A protein surface that mixes exposed hydrocarbon with acidic side chains poses an awkward chemical problem. A partner must cover the nonpolar groups while leaving the nearby charges and backbone polar groups either in water or suitably paired. The site considered here, on the urease accessory protein UreF from Pseudovibrio, was such a surface, and its partner was a 90-residue minibinder. All structures and outcomes described here were computed rather than measured, and are plausible but unconfirmed predictions.

Target sequence: MTEAVTVPALLQLMTWLSPAFPVGAFAYSHGLETAIQSQLITDKSEAQDYLHDLIEHGSGWNDALLLAAAWRAVHHEQGGELNAVNELALALCPGHERYLETTLQGDAFLKAAKPWGADSVRVRLQAKDIAYPVAIGALAKSSGIGESASVAAYLHGFCSNLVAVMMRLVPLGQSDGMAIMAHMSPHMEDVAIRVTNSTLDDLGNVSFYADFLAIAHEHQETRIFKS

Starting binder sequence: SAREFIKENARIKGDYYGGEITNREIKKALISLLERMLEEITDPLIRLATEALLEKLRNYSDDITDEEVDVSNYKLGIILYYWRKVERHQ

The predicted pose of the binder on its target:
């Protein structure tokens, strides 16, 4: 179910997720810089495929779902639920770079968002490190912004930042960048809808499960085969 | 409970990636965490994965590398995530 977006909510989301909001988003590329340098992305079509994969299966999907879970935790008003979402977000960071991306952006976001009551999110969380999508989801709910609008706005900011990186590094022309954003719009909408029907059990997709089974296989005492 | 271990893991990661503890120190912390997890895990598959990671960590040099820490942190996160899922279905 989609809540109507009020004008105040729209203005808040546009401000928070604007390139001008000081979260250092320009410094973080979700692996895109390496992909371009390795020639995995050389044109508009490959750029579109990469963004699509990120919001359908990768860090964009996971961030969107964590944002929604944080929003719901505030909505539920049950003690400790928001902390549990944040702790899971941090536990699932796959390495140093991803950990810094999300926690530095989360800290910067809450510092910049003090005029919108971000200190209440820090009090509620009581955490040293706060994941960026968790910070946004919590503040959005505290500000009266709907879940679906919050997820959609996050995905838009996510894609817009990466398109800007692509225009500089691939490179792509400005018209190509705008065409990519137009192409991604229905995908962002679809992902936002699917997120509202998903839970934290849907993080990571099939690749997490395959990795889990591989870990367990390494130690089986009754293995028939070495590999 | 898996939740309490997820909370402790988040704290340990924060200390390590924030530069407050060294590679040697996080190796010891992760081993201790895994040993305590095994005192509470009942699911056989979760136990197998936990034992596999614990054995691997014990076999790393005391000068465990940044990459070995990152891989271990990822595996632990995966184990904790699936332990949480098992508990939610009980």
């Amino acid at each position: 179910m989609t809540e109507a977006v009020t004008v105040p909510a729209l203005l808040q989301l546009m401000t928070w997720l604007s390139p001008a909001f000081p979260v250092g988003a320009f410094a973080y590329s979700h692996g895109l810089e390496t992909a371009i340098q390795s020639q995995l992305i050389t044109d508009k079509s490959e750029a579109q495929d990469y963004l699509h994969d990120l919001i359908e299966h990768g860090s964009g999907w996971n961030d969107a779902l964590l944002l929604a879970a944080a929003w719901r935790a505030v909505h539920h008003e049950q003690g400790g639920e928001l902390n549990a979402v944040n702790e899971l977000a941090l536990a699932l960071c796959p390495g140093h770079e991803r950990y810094l991306e999300t926690t530095l952006q989360g800290d910067a976001f809450l510092k910049a968002a003090k005029p919108w009551g971000a200190d209440s999110v820090r009090v509620r969380l009581q955490a040293k490190d706060i994941a960026y999508p968790v910070a946004i989801g919590a503040l959005a709910k505290s500000s009266g912004i709907g879940e679906s609008a919050s997820v959609a706005a996050y995905l838009h900011g996510f894609c817009s930042n990466l398109v800007a990186v692509m225009m500089r590094l691939v490179p792509l022309g400005q018209s190509d960048g705008m065409a990519i954003m137009a192409h991604m719009s229905p995908h962002m909408e679809d992902v936002a809808i699917r997120v509202t029907n998903s839970t934290l059990d849907d993080l990571g997709n099939v690749s997490f499960y395959a990795d889990f089974l591989a870990i367990a296989h390494e130690h089986q005492e009754t293995r028939i085969f070495k590999s | 409970s898996a939740r309490e271990f997820i909370k402790e893991n988040a704290r340990i990661k924060g200390d390590y990636y924030g530069g407050e503890i060294t590679n040697r120190e996080i190796k010891k912390a992760l081993i201790s965490l895994l040993e305590r997890m095994l005192e509470e895990i009942t699911d056989p598959l979760i136990r197998l994965a936990t034992e596999a990671l614990l054995e691997k960590l014990r076999n790393y040099s005391d000068d465990i590398t940044d990459e070995e820490v990152d891989v271990s942190n990822y595996k632990l996160g995966i184990i904790l995530y699936y332990w949480r899922k098992v508990e939610r279905h009980q």

In the starting model, binder helix 1 lay along the target from Gly80 to Tyr99. Helix 3 faced target Phe212 through His219, while helix 4 reached from those residues across Phe208 to the target loop containing Asp201. Each round applied one or more substitutions to the working design, the best obtained up to that point, and compared the variant with it.

Round 1 changed isoleucine 46 to methionine in binder helix 3, and the substitution was predicted to be harmless. Ile46 had packed against target Phe212, and Met46 did the same. A flexible hydrophobic chain apparently covered the ring about as well as a branched one. With nothing gained, isoleucine was kept.

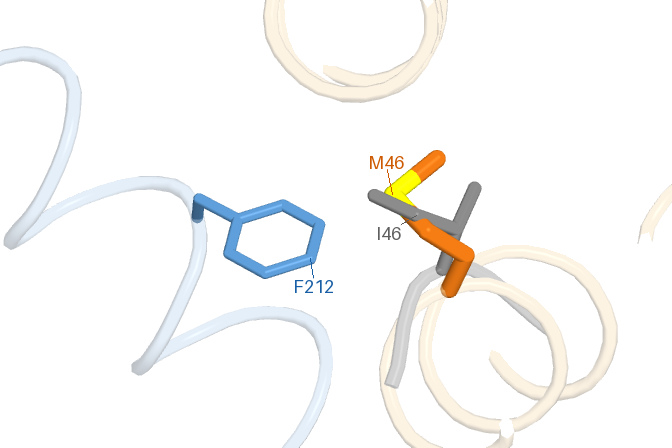
Isoleucine 46 to methionine beside target Phe212, with the old side chain in gray, the new one in orange and the target in blue. Throughout, dashed lines are the polar contacts of just the one model drawn; the description keeps to bonds found in a majority of the models.

Round 2 combined glutamate 20 to asparagine, in a binder loop, with tyrosine 82 to phenylalanine, in helix 4. The variant was a better predicted binder. Glu20 had formed a salt bridge with target Lys128, which Asn20 only grazed, and the bridge from binder Asp15 to that lysine also disappeared. Phe82 preserved the packing against target Phe208, Tyr209 and Phe212 but, lacking a hydroxyl, gave up the hydrogen bond to the Tyr209 backbone. A purely nonpolar ring may have suited this aromatic patch, although the lost contacts did not explain the gain, and neither substitution could be credited alone. Both entered the working design.

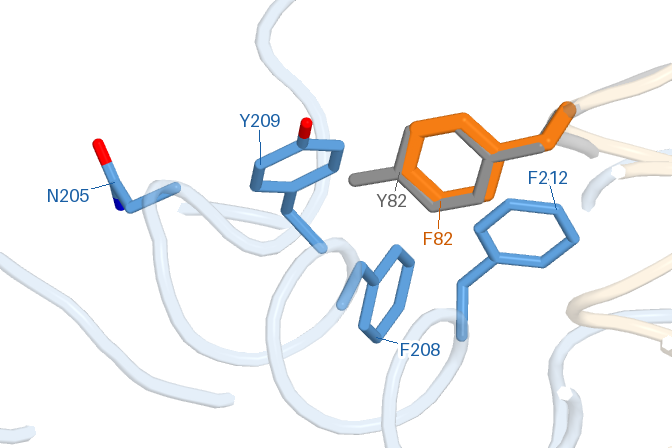
Tyrosine 82 to phenylalanine among target Asn205, Phe208, Tyr209 and Phe212.

In round 3, leucine 45 to glutamate in helix 3 was predicted to be helpful. Leu45 had rested on target Phe212. Glu45 kept that contact and added a hydrogen bond to target His217, while binder Asp70 gained one to the backbone of target His96. Glutamate has a short hydrocarbon stem and a polar tip, which probably suited a position between an aromatic ring and a histidine. The substitution was carried forward.

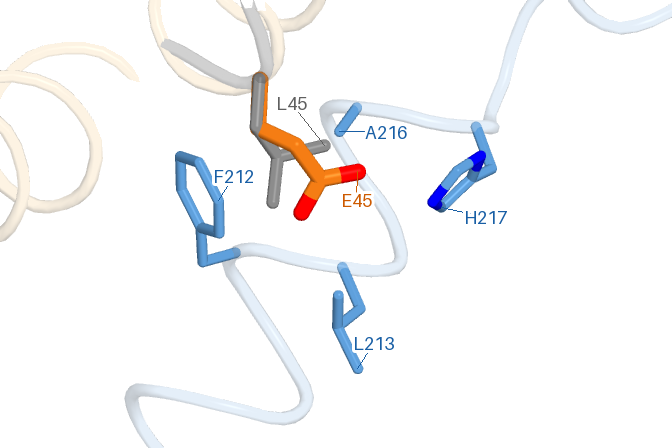
Leucine 45 to glutamate near target Phe212, Leu213, Ala216 and His217.

Round 4 changed leucine 48 to lysine, one turn farther along helix 3, and the variant scored far below the working design. Leu48 had packed against target Ala216. With lysine, the binder could no longer be placed reliably on the target, so no new contacts could be assigned. One possible reason was the cost of bringing a charged amine against a nonpolar surface. Leucine stayed.

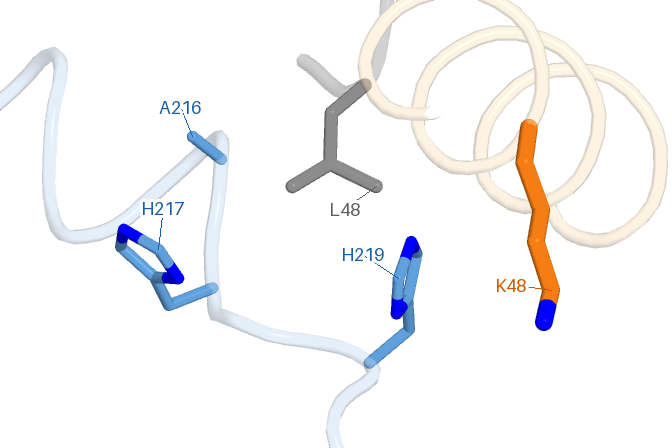
Leucine 48 to lysine near target Ala216, His217 and His219, with the variant laid onto the earlier design's pose.

Two helix 4 substitutions, aspartate 70 to glutamate and tyrosine 74 to asparagine, gave a poorer predicted binder in round 5. Glu70 retained the contact with target Gly95 and the hydrogen bond to the His96 backbone, but no longer packed on His96. Tyr74 had spanned target Pro94 and Asp211, hydrogen bonding to the latter. The shorter Asn74 touched Pro94 and bonded to its backbone, leaving Asp211 behind. New packing by binder Lys13 on target Ala91 and binder Ile78 on target Asp211 did not make up the difference. Loss of the tyrosine's reach was a plausible cause, though the two substitutions were not separated. Both were discarded.

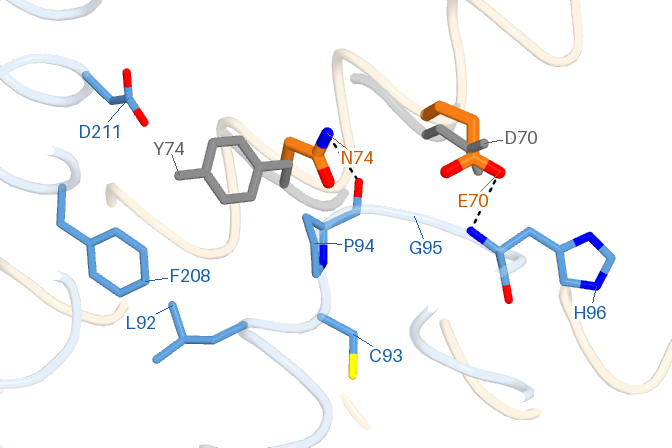
Tyrosine 74 to asparagine and aspartate 70 to glutamate, with target Leu92 through His96, Phe208 and Asp211.

Round 6 paired asparagine 9 to leucine, in helix 1, with glutamate 45 to leucine, in helix 3. The variant scored about level with the working design. Leu9 packed on target Ala91, which Asn9 had only brushed. Leu45 contacted target Phe212 and Ala216 but could not hydrogen bond to His217, and the bond from binder Asp70 to the target His96 backbone was also lost. Because this reversed the helpful substitution of round 3, opposing effects may have canceled. The pair was not adopted.

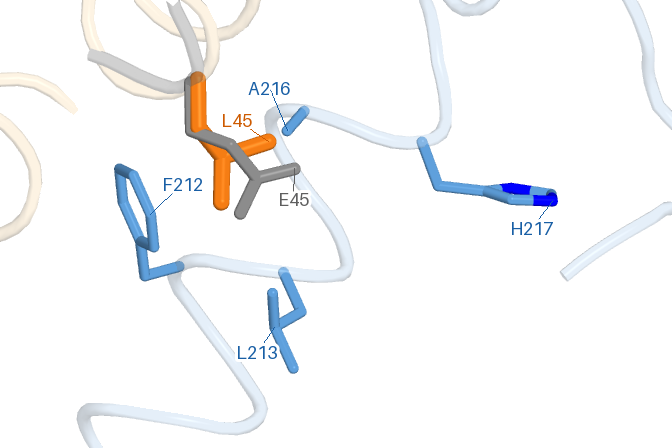
Glutamate 45 to leucine near target Phe212, Leu213, Ala216 and His217.

Arginine 84 to lysine, made in helix 4 in round 7, was predicted to be very harmful. Arg84 had packed against target Leu88 and Leu200 while forming a salt bridge with Asp201. Lys84 made no persistent contact with the target. Although the charge was conserved, lysine is shorter and lacks the flat guanidinium group, which can both lie against hydrocarbon and donate several hydrogen bonds. The position thus appeared to require shape as well as charge, and arginine was retained.

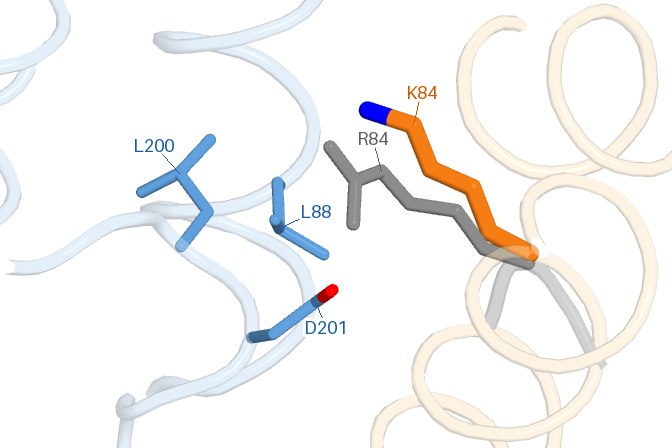
Arginine 84 to lysine beside target Leu88, Leu200 and Asp201.

Round 8 introduced aspartate 15 to glutamate in helix 1 and alanine 49 to valine in helix 3, which together were predicted to be harmless. Asp15 had been only marginally in touch with target Lys128, and Glu15 found no lasting partner. Val49 met the same target residues as alanine, namely Phe212, Ile215 and Ala216, while binder Leu48 lost its contact with Ala216. There seemed to be room for valine, but the added bulk reached nothing new. The working design was unchanged.

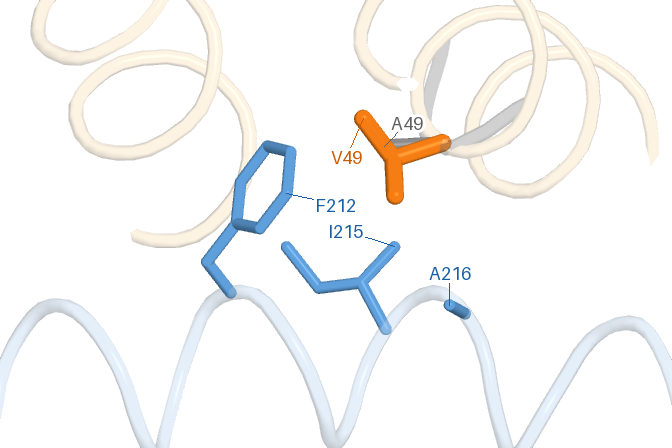
Alanine 49 to valine against target Phe212, Ile215 and Ala216.

Round 9 changed lysine 13 to isoleucine in helix 1 and produced a poorer predicted binder. Lys13 had packed on target Tyr99 and hydrogen bonded to the backbone of Leu90, Ala91 and Cys93, where a target helix gave way to a loop. Carbonyl groups at the end of a helix lack their usual partners and are well suited to a lysine amine. Ile13 packed on Ala91 and Tyr99 but had no donor to offer, which probably accounted for the decline. Lysine remained in place.

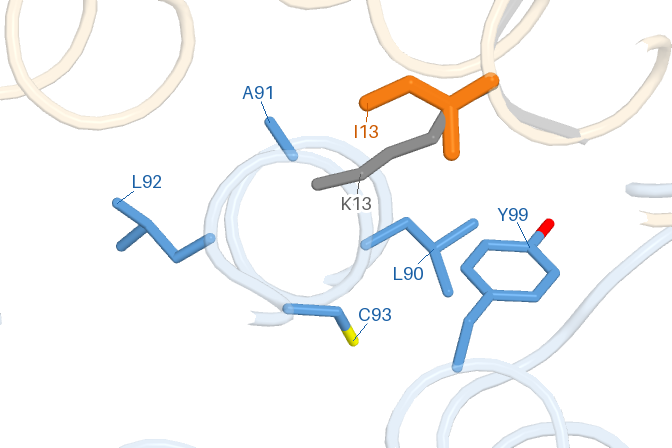
Lysine 13 to isoleucine, with target Leu90 through Cys93 and Tyr99.

In round 10, isoleucine 46 to phenylalanine in helix 3 scored below the working design. Phe46 still packed on target Phe212, but contacts shifted elsewhere. Binder Leu48 left target Ala216, and binder Lys13 exchanged target Tyr99 for Ala91. Binder Arg3 traded packing on target Ala84 for a salt bridge with Glu81, and binder Ala10 met target Leu90. Since methionine had been tolerated here, the rigid, bulky ring may have altered how the binder sat. The substitution was rejected.

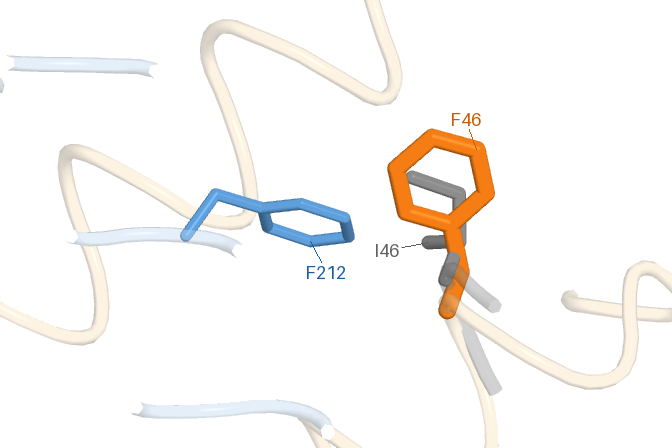
Isoleucine 46 to phenylalanine beside target Phe212.

Round 11 changed tyrosine 81 to valine and arginine 84 to proline, both in helix 4. The result was a much poorer predicted binder, for which no dependable binding arrangement emerged. Tyr81 had nestled among target Leu88, Leu92, Leu200, Asp201, Leu203 and Phe208, hydrogen bonding to the backbone of Leu200, Asp201 and Leu203. Valine had neither the reach nor the hydroxyl for this role. Proline removed the arginine that had bridged to target Asp201 and may also have distorted the helix. Either substitution could have caused the loss, and neither was kept.

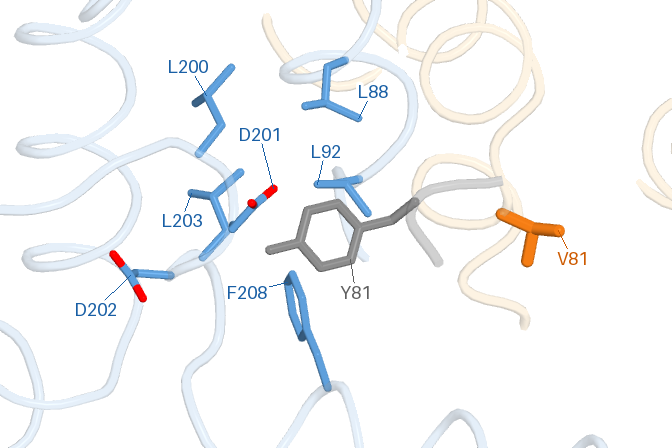
Tyrosine 81 to valine among target Leu88, Leu92, Leu200 through Leu203 and Phe208, with the variant laid onto the earlier design's pose.

Alanine 52 to glutamate, in helix 3, made no appreciable difference to predicted binding in round 12. Ala52 had packed on target His219, whereas Glu52 only skimmed Ile215, Ala216 and His219. The position probably lay at the rim of the interface, where a carboxylate could stay in water at little cost or benefit. Alanine was kept.

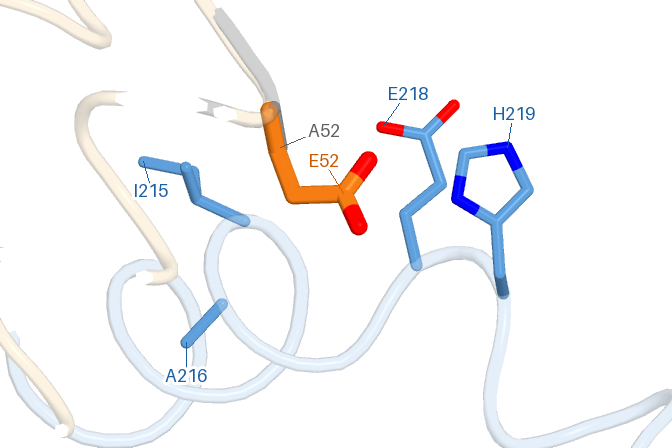
Alanine 52 to glutamate near target Ile215, Ala216, Glu218 and His219.

Round 13 changed phenylalanine 82 to valine in helix 4, and the variant scored about the same as the working design. Of the target rings that Phe82 had touched, Val82 kept Phe212 and lost Phe208 and Tyr209. Binder Lys13 also lost contact with target Tyr99. The reduced packing did not account for the unchanged outcome, which suggested that a ring was not essential here. Phenylalanine nevertheless stayed, since valine offered no advantage.

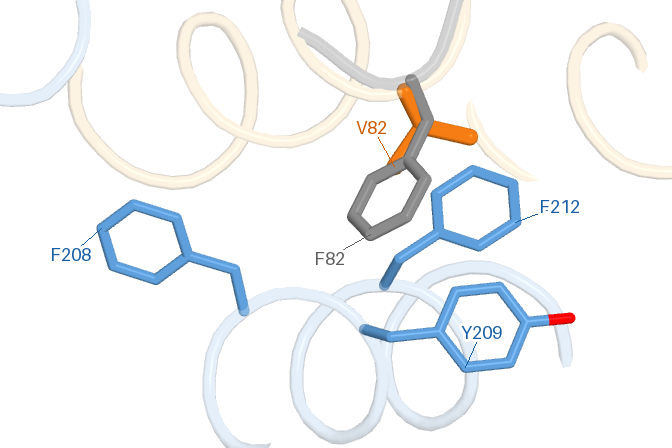
Phenylalanine 82 to valine beside target Phe208, Tyr209 and Phe212.

In round 14, asparagine 9 to leucine was made alone in helix 1 and gave a better predicted binder. A glancing contact between Asn9 and target Ala91 became definite packing by Leu9. Leucine probably covered the alanine methyl group better than a polar amide could, and it also favors helical structure. This result supported the inference that, in round 6, its benefit had been offset by the removal of Glu45. Leu9 joined the working design.

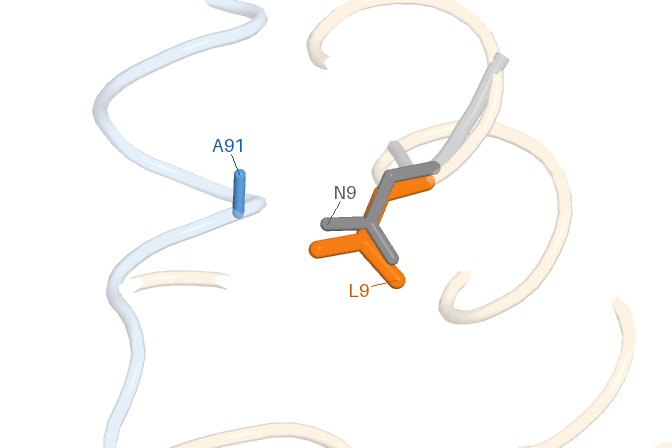
Asparagine 9 to leucine beside target Ala91.

Round 15 changed the neighboring alanine 10 to methionine, which was predicted to be strongly harmful. Ala10 had packed on target Glu87. Met10 touched both Glu87 and Leu90, and binder Arg3 gained a salt bridge with Glu87. These added contacts did not explain the decline. The binder and target helices may have approached too closely here to accommodate a long side chain comfortably. Alanine was retained.

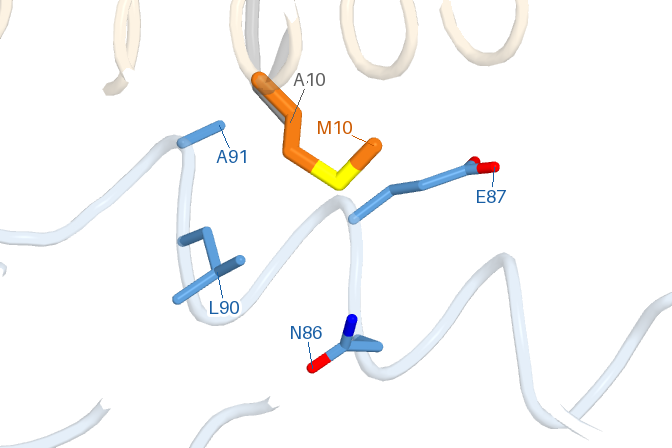
Alanine 10 to methionine near target Asn86, Glu87, Leu90 and Ala91.

Round 16 combined tyrosine 17 to glutamine, in helix 1, with glutamate 55 to tyrosine, in helix 3. The variant scored below the working design. Gln17 kept the contacts with target His96 and Tyr99 and added Leu100. Glu55 had scarcely reached target His219, and Tyr55 made no stable contact. Binder His89 gained a hydrogen bond to target Asp201. An amide may have been a poorer partner than a ring for the target's histidine and tyrosine, but the contacts gave no clear explanation and neither substitution was tested alone. Both were set aside.

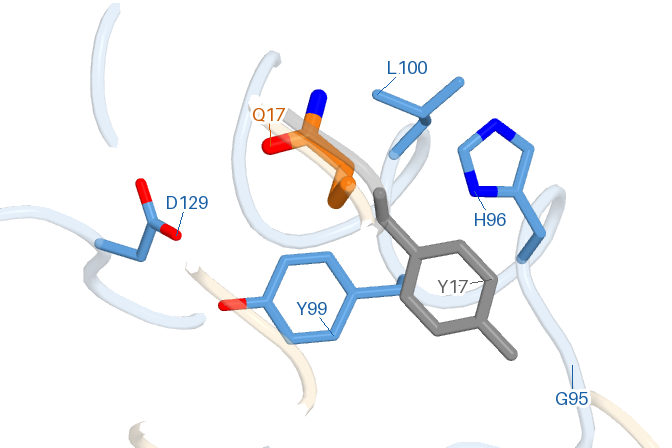
Tyrosine 17 to glutamine, with target Gly95, His96, Tyr99, Leu100 and Asp129.

The best design overall was therefore the one from round 14, carrying asparagine 9 to leucine, glutamate 20 to asparagine, leucine 45 to glutamate and tyrosine 82 to phenylalanine. It was a far better predicted binder than the starting design, and its interface was modeled with confidence. The hydrogen bonds that had appeared in round 3 were absent from this model, however, so they remained an uncertain explanation for the benefit of Glu45.

Final binder sequence: SAREFIKELARIKGDYYGGNITNREIKKALISLLERMLEEITDPEIRLATEALLEKLRNYSDDITDEEVDVSNYKLGIILYFWRKVERHQ

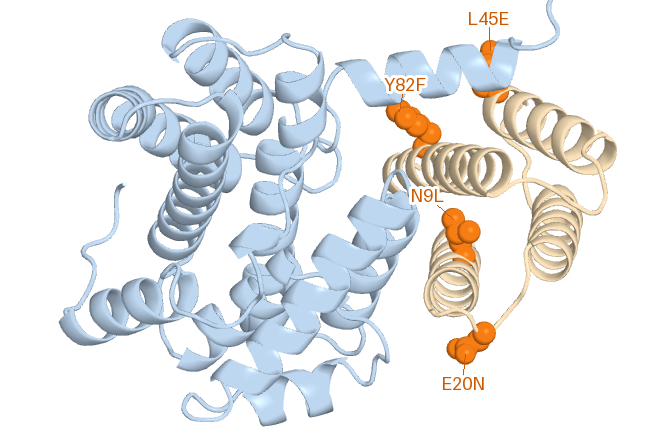
The final complex, with the target in pale blue, the binder in pale orange and the side chains that differ from the start as orange spheres.

Taken together, the predictions favored a binder that matched the shape of the target's nonpolar surface while supplying specific polar partners. On helix 4, they favored arginine at position 84, against target Leu88, Leu200 and Asp201. Tyr81 beside the same loop and Tyr74 across target Pro94 and Asp211 also appeared worth preserving, although each was replaced only as part of a pair. Binder Ile78 and Phe82 covered the target's aromatic patch, with valine an acceptable alternative at position 82. On helix 3, the preferred residues were glutamate at 45, a nonaromatic hydrophobic side chain at 46 and leucine at 48, around target Phe212 and Ala216. On helix 1, they were leucine at 9 against target Ala91, a small residue at 10, and lysine at 13 to bond with the target backbone. The salt bridges to target Lys128 appeared dispensable. The predictions argued against lysine at binder positions 48 or 84, extra bulk at 10, a ring at 46 and loss of the hydrogen bond donor at 13.